The target is a NUDIX domain-containing protein from Actinomadura harenae. Its binding site is the edge of a beta sheet, together with the helical surface beside it.

Target sequence: MVVQRSARGLLVQEGKLVLIKRTRPGRSPYFVAPGGKVEDSDPSVAAALRREVREELGGTIGIPTQVLLITDVLGIGSEGVRRLGVQHFFAAALLGYDLSARAGREFTRPHPPPPRTNEKVHQHQDPDELAAVDLKPPRLAGYLAANLTAVTAEATRAGSARHDERMLR

Starting minibinder, 73 residues: MIKEFKHKGITAQIEFDEDGDITSILVWKRFKPLDVELIELDDNRLKFKFKEKNRKTLFEDEDEFSIEMVFEE

Backbone model:
Amino acid sequence: MVVQRSARGLLVQEGKLVLIKRTRPGRSPYFVAPGGKVEDSDPSVAAALRREVREELGGTIGIPTQVLLITDVLGIGSEGVRRLGVQHFFAAALLGYDLSARAGREFTRPHPPPPRTNEKVHQHQDPDELAAVDLKPPRLAGYLAANLTAVTAEATRAGSARHDERMLR
Amino acid sequence: MIKEFKHKGITAQIEFDEDGDITSILVWKRFKPLDVELIELDDNRLKFKFKEKNRKTLFEDEDEFSIEMVFEE
Repeated sequence: MVVQRSARGLLVQEGKLVLIKRTRPGRSPYFVAPGGKVEDSDPSVAAALRREVREELGGTIGIPTQVLLITDVLGIGSEGVRRLGVQHFFAAALLGYDLSARAGREFTRPHPPPPRTNEKVHQHQDPDELAAVDLKPPRLAGYLAANLTAVTAEATRAGSARHDERMLR
Repeated sequence: MIKEFKHKGITAQIEFDEDGDITSILVWKRFKPLDVELIELDDNRLKFKFKEKNRKTLFEDEDEFSIEMVFEE
């Protein structure tokens, strides 16, 4: 089997899940968790998440904890080998972000706003609000309906435990 | 169709198409970190390897187990 891996963050800031809203001409908007493909240069899937959050949000995260694995069968290649998409979802605190760092140079007031194919959205969510938006992948909405409280708690706990305490025991 | 499997606090949901082929698999553990690796996916066979850290400070033991699911045609 051939595996393509992605790292995704269920990032929590101020007790709420942070998603990226994407808009494209001719398509209805949809929402994704920050993240992307794991590259060969990434030393781990968690490192790929940190890199992607930096690239997409100009953000930093606390300690990420894997909470969900989604494996999709993408197809069968010419040699009969299954192609799999494996998405690793991590709960983590979003410690801060700076969208000007992701978009390159941005002065005090780009006026009018540039035409963009995607935009970032902070969301204050409970499970019902998340069920009302078009989340990708679609099965993520069902997972969050059952697990958002646990995800939020884990992300918040990990953010509080960021100290370097290894030697004082 | 979605089949659900629960074992040791792990939930797996397996989605099948109309031909009975696996199309998507979700795996999670609600209150603990999930350390899981997909080992095998065949026409009717699915295998994961799971690790669970022991809380003992004297040993770096991790409990390892595998779940193998075989589905009839």

All structures and binding outcomes described here are computed, not measured.

The binder's third strand extends the target's sheet, with T23, I25 and V27 forming backbone hydrogen bonds to target V73, T71 and L69. Binder L26 and W28 cover target L68 and its surroundings, while Q13 and E15 meet target R139. This design is the current lead at the outset, and each mutant is made from and compared with the current lead.

With F31I, predicted affinity falls. The binder's loop phenylalanine rests on target A150, whereas isoleucine finds no stable partner, and neighbouring R30 loses its hydrogen bond to the backbone of target A146. The shorter side chain may seat this loop less well.

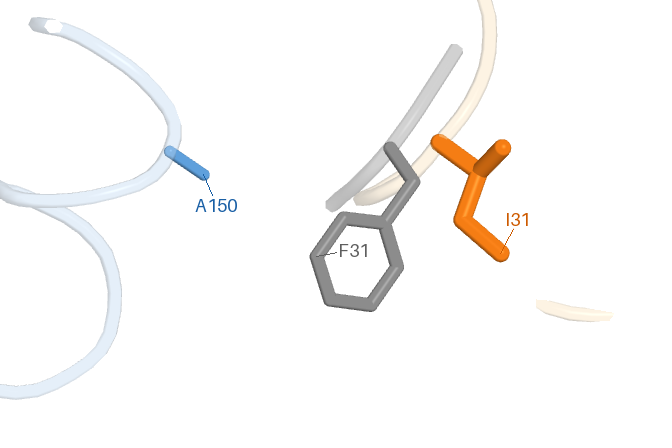
F31I beside target A150, with the old side chain in gray, the new one in orange and the target in blue. Each close-up shows one of several predicted models, with close polar atoms joined by dashes; the discussion ignores those that don't recur across predictions.

Q13M weakens the modelled interaction. Methionine has a backbone hydrogen bond to target R139, but lacks the side-chain oxygen that probably makes glutamine a better partner for arginine. Farther away, binder D43 loses its salt bridge to target R82.

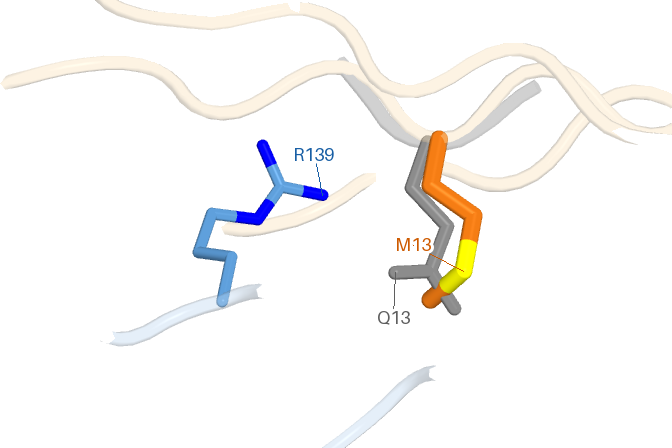
Q13M shown with target R139.

For I22A, predicted affinity is lower. Both side chains only graze target V73, so local contacts do not explain the result, although the distant salt bridge to target R82 again disappears.

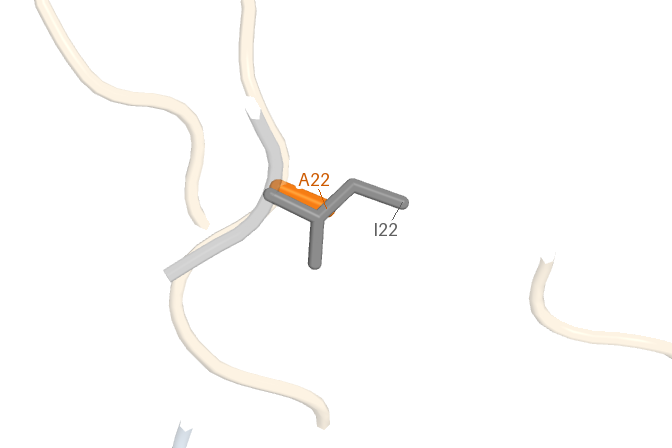
The I22A change on the binder.

The mutant E15Y/I25L/D43Y has lower predicted affinity. The tyrosines remove salt bridges to target R139 and R82, though Y15 still lies against R139. L25 keeps the backbone pairing with target T71 but not the packing. Lost charge pairing is a plausible cause, but the changes are not separated.

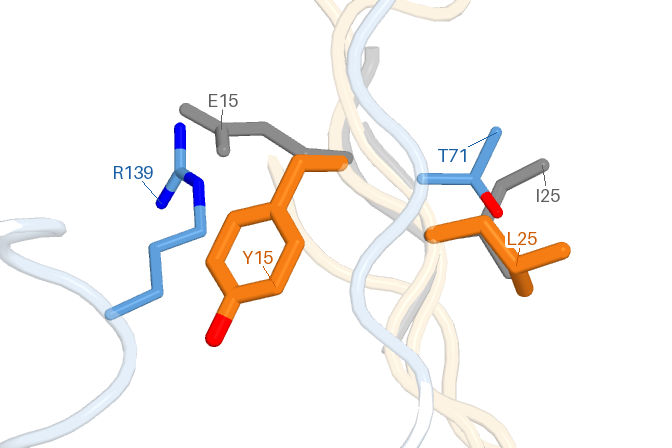
I25L and E15Y with target T71 and R139.

With I25V, predicted affinity rises, and this mutant becomes the current lead. Valine preserves the backbone hydrogen bond to target T71 while giving up isoleucine's packing against it. Both residues are beta-branched and suit a strand. The smaller may fit more comfortably, but no new contact accounts for the gain.

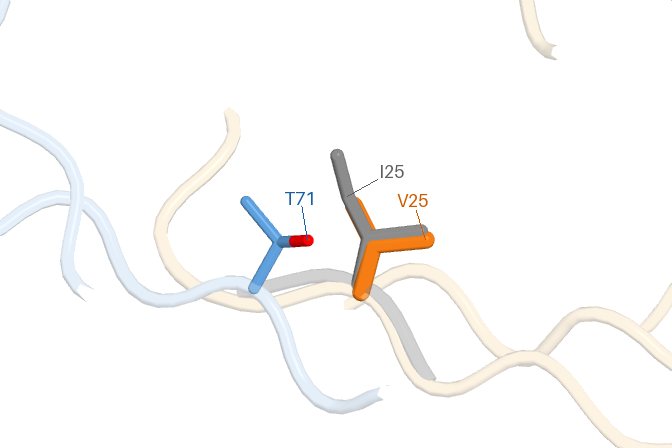
I25V next to target T71.

K29Y makes the modelled interaction weaker. Neither lysine nor tyrosine does more than brush target V67, but binder R30 and F31 let go of target A146 and A150. The change seems to act indirectly, by unsettling the loop.

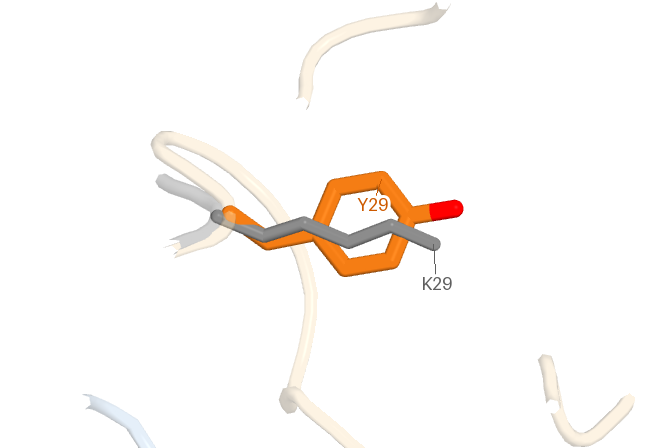
The K29Y change on the binder.

Q13E/L34V/V36A makes the modelled interaction stronger, and these changes join I25V in the current lead. E13 turns a hydrogen bond with target R139 into a salt bridge, and binder S24 gains contact with the same arginine. V34 keeps its hydrogen bonding to target Q66 but no longer reaches L68. A36 trades packing on target L69 for a backbone hydrogen bond to Q66, while binder L38 settles against target T71. Better charge complementarity may contribute, as may the smaller side chains, but no single change can be credited.

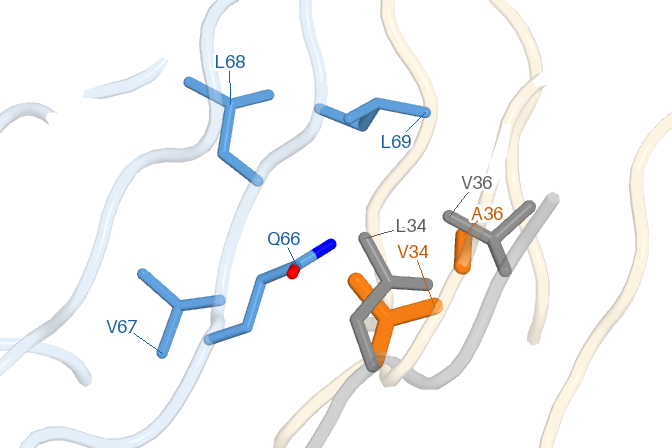
L34V and V36A along target Q66, V67, L68 and L69.

With V25I/W28T/R30V, predicted affinity falls sharply. The broad ring of W28 spans target L68, Y143 and N147. Threonine retains only Y143 of these, adding a hydrogen bond to the backbone of target V67. V30 loses arginine's faint contact with the target helix, and I25 keeps the strand pairing. Losing the ring probably matters, though reversing I25V may add to the cost.

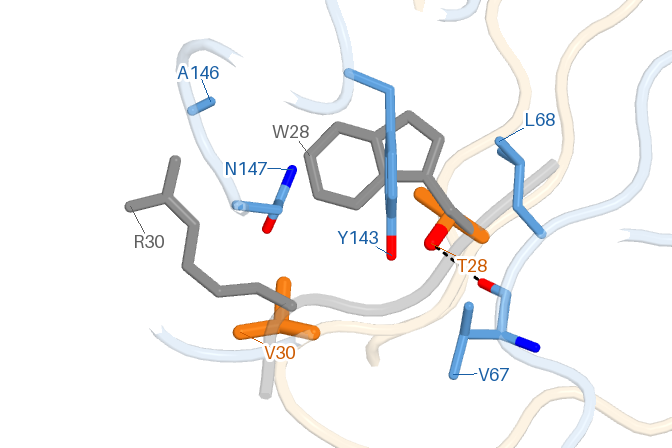
W28T and R30V among target V67, L68, Y143, A146 and N147.

T23K/S24N/V25I lowers predicted affinity. The strand pairing holds, but N24 merely rests against target D72, where serine makes a hydrogen bond, and it loses the backbone bond to target R139. I25 presses on target T71 as binder L38 leaves it. Larger residues may crowd this stretch.

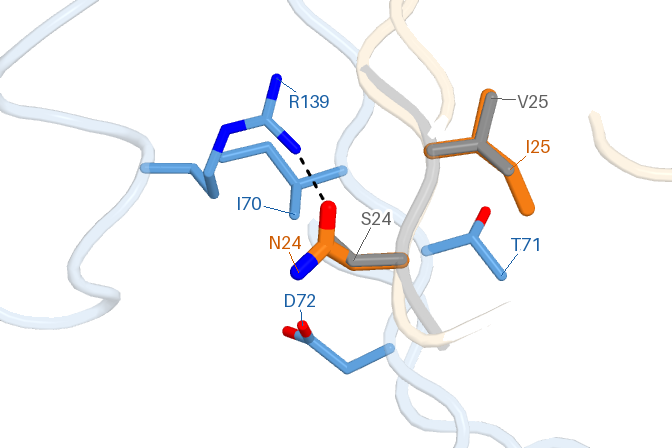
S24N and V25I with target I70, T71, D72 and R139.

In the L41M mutant, the modelled interaction gets weaker. Leucine only skims the target, while methionine lies against its T71 and L84. However, binder L38 comes away from T71, and E15 from target R139. The added packing apparently does not repay these losses.

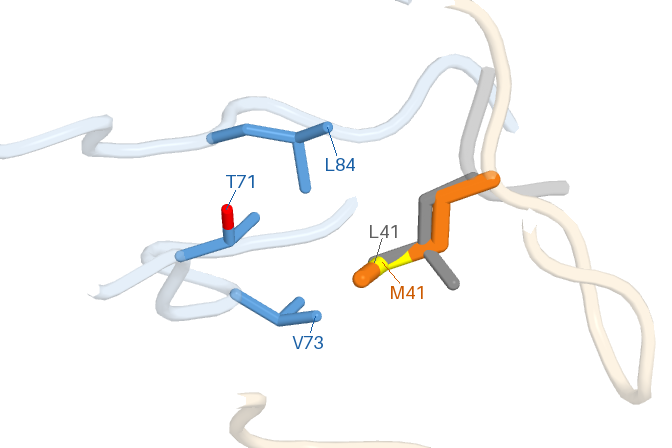
L41M near target T71, V73 and L84.

D35E gives lower predicted affinity. Either acid makes only marginal contact with target Q66, yet binder E15 loses target R139 and F31 loses target A150. The local contacts do not show why a longer side chain has such distant effects.

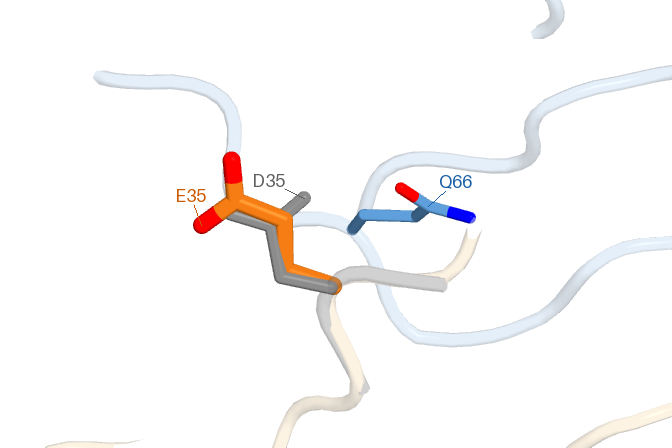
D35E beside target Q66.

For K29E/I39L/L41Y, predicted affinity is much lower. E29 stays peripheral, L39 loses a faint contact with target M1, and Y41 lies across target M1, V3 and L84. Meanwhile binder L38 leaves target M1 and T71, and D42 loses its salt bridge to target R82. The bulky ring may displace its neighbours, though the other changes could also contribute.

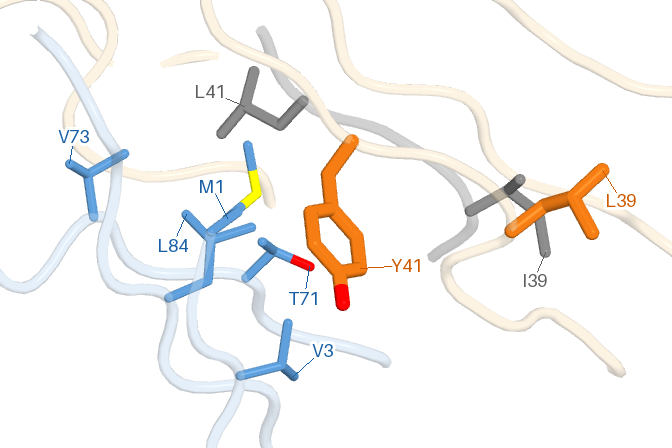
L41Y and I39L with target M1, V3, T71, V73 and L84.

E15A/V25A/F48R greatly weakens the modelled interaction. A15 cannot form glutamate's salt bridge to target R139, and R48 abandons phenylalanine's contact with target L69. A25 still pairs with target T71, although alanine favors strands less than valine does. The charged and hydrophobic losses plausibly compound each other.

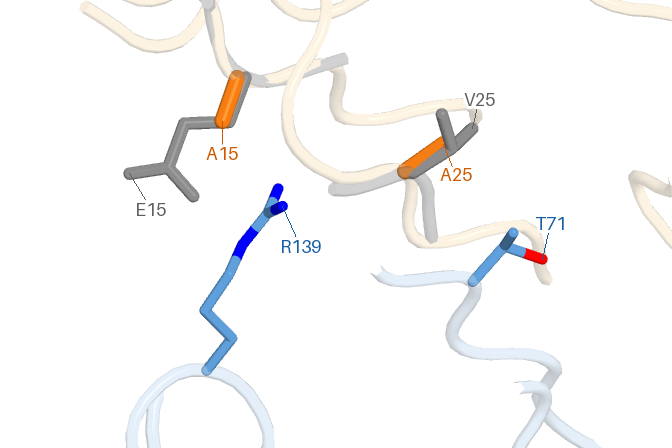
V25A and E15A with target T71 and R139.

With F48L alone, predicted affinity falls. Leucine scarcely reaches target L69, which the phenyl ring covers, and the salt bridge from binder D42 to target R82 goes too. This position appears to need reach as well as hydrophobicity.

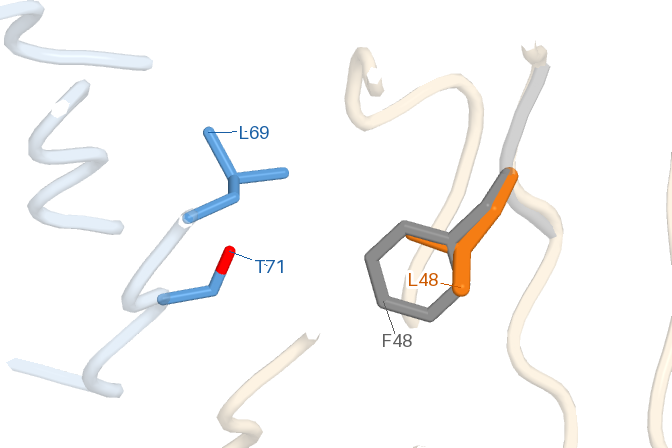
F48L near target L69 and T71.

The mutant E13D/V27W/F31V has far lower predicted affinity. The shorter D13 loses the salt bridge to target R139, as does the unchanged E15. W27 adds contacts with target L69 and T71, and V31 still meets target A150, but the binder shifts on the target and W28 parts from target N147. A large ring in the paired strand may force that movement.

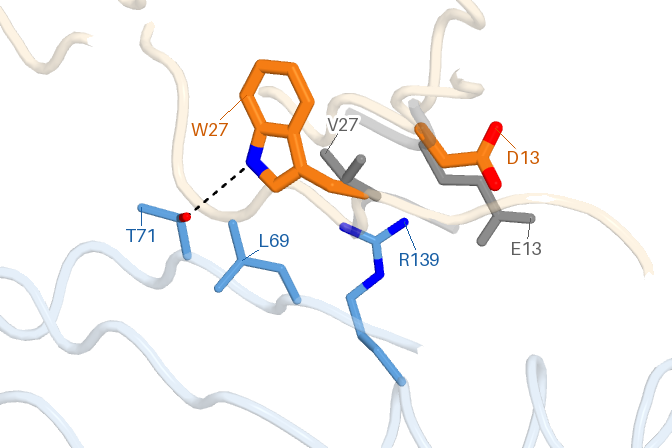
V27W and E13D with target L69, T71 and R139.

After E15Y/T23E/V27M, the modelled interaction is much weaker. E23 and M27 preserve the strand pairing, and E23 gains a salt bridge to target R139. Y15 only leans on that arginine, however, and binder E13 loses its hold on it. An acid at position 23 seems a poor substitute for those on the second strand.

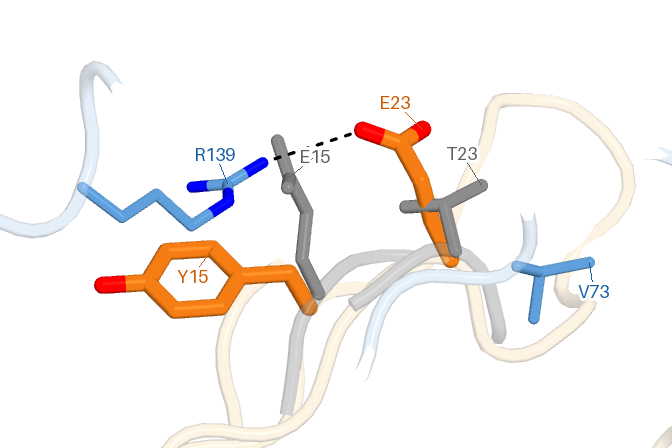
T23E and E15Y with target V73 and R139.

T23F/W28M/F31Y lowers predicted affinity. F23 keeps the backbone bond to target V73, and Y31 stays on target A150. M28 touches target Y143 but misses L68 and N147, and binder E15 disengages from target R139. As with threonine, reduced coverage at position 28 is a likely contributor.

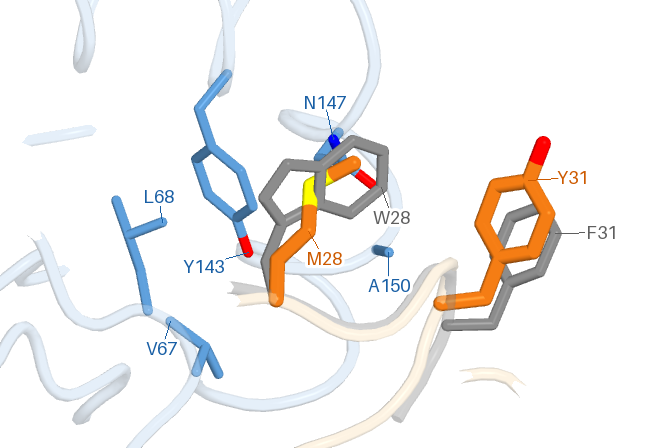
W28M and F31Y among target V67, L68, Y143, N147 and A150.

With V25I alone, the modelled interaction gets weaker. Isoleucine regains its packing against target T71, but binder L38 loses its own, and D42 loses the salt bridge to target R82. The extra carbon may hinder the fourth strand's approach, and the comparison supports valine in a second background.

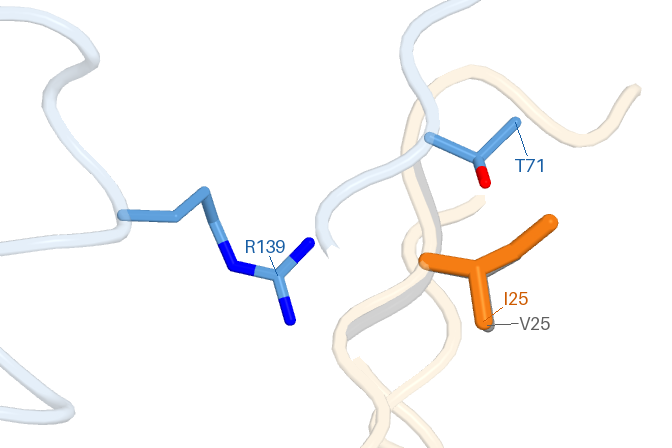
V25I with target T71 and R139.

The best design overall is Q13E/I25V/L34V/V36A, with a confidently modelled interface and much higher predicted affinity than the start.

Final sequence: MIKEFKHKGITAEIEFDEDGDITSVLVWKRFKPVDAELIELDDNRLKFKFKEKNRKTLFEDEDEFSIEMVFEE

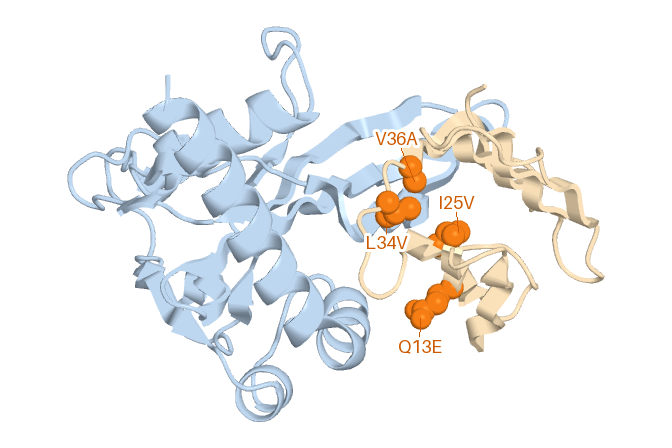
The whole final complex, with the target in pale blue, the binder in pale orange and side chains that differ from the start as orange spheres.

The predictions favor a binder that pairs with the target's sheet edge through positions 23, 25 and 27 and keeps compact side chains there, most clearly valine at 25. Around target R139, they favor glutamates at binder positions 13 and 15, with S24 also bonding to target D72. Binder D42 and D43 supply matching charge for target R82. Hydrophobic coverage comes from binder L26 and W28 over target L68, F31 on target A150, F48 on target L69 and L38 on target T71, while the small V34 and A36 hold target Q66 through their backbones.

The models disfavor removing or relocating the acids, shrinking the aromatic residues, and adding bulk to the paired strand or position 41, although several of these lessons rest on combined changes. Even peripheral loop positions such as 22, 29 and 35 call for care, and a new contact tends to lower predicted affinity when it displaces established ones around the arginines or the sheet edge.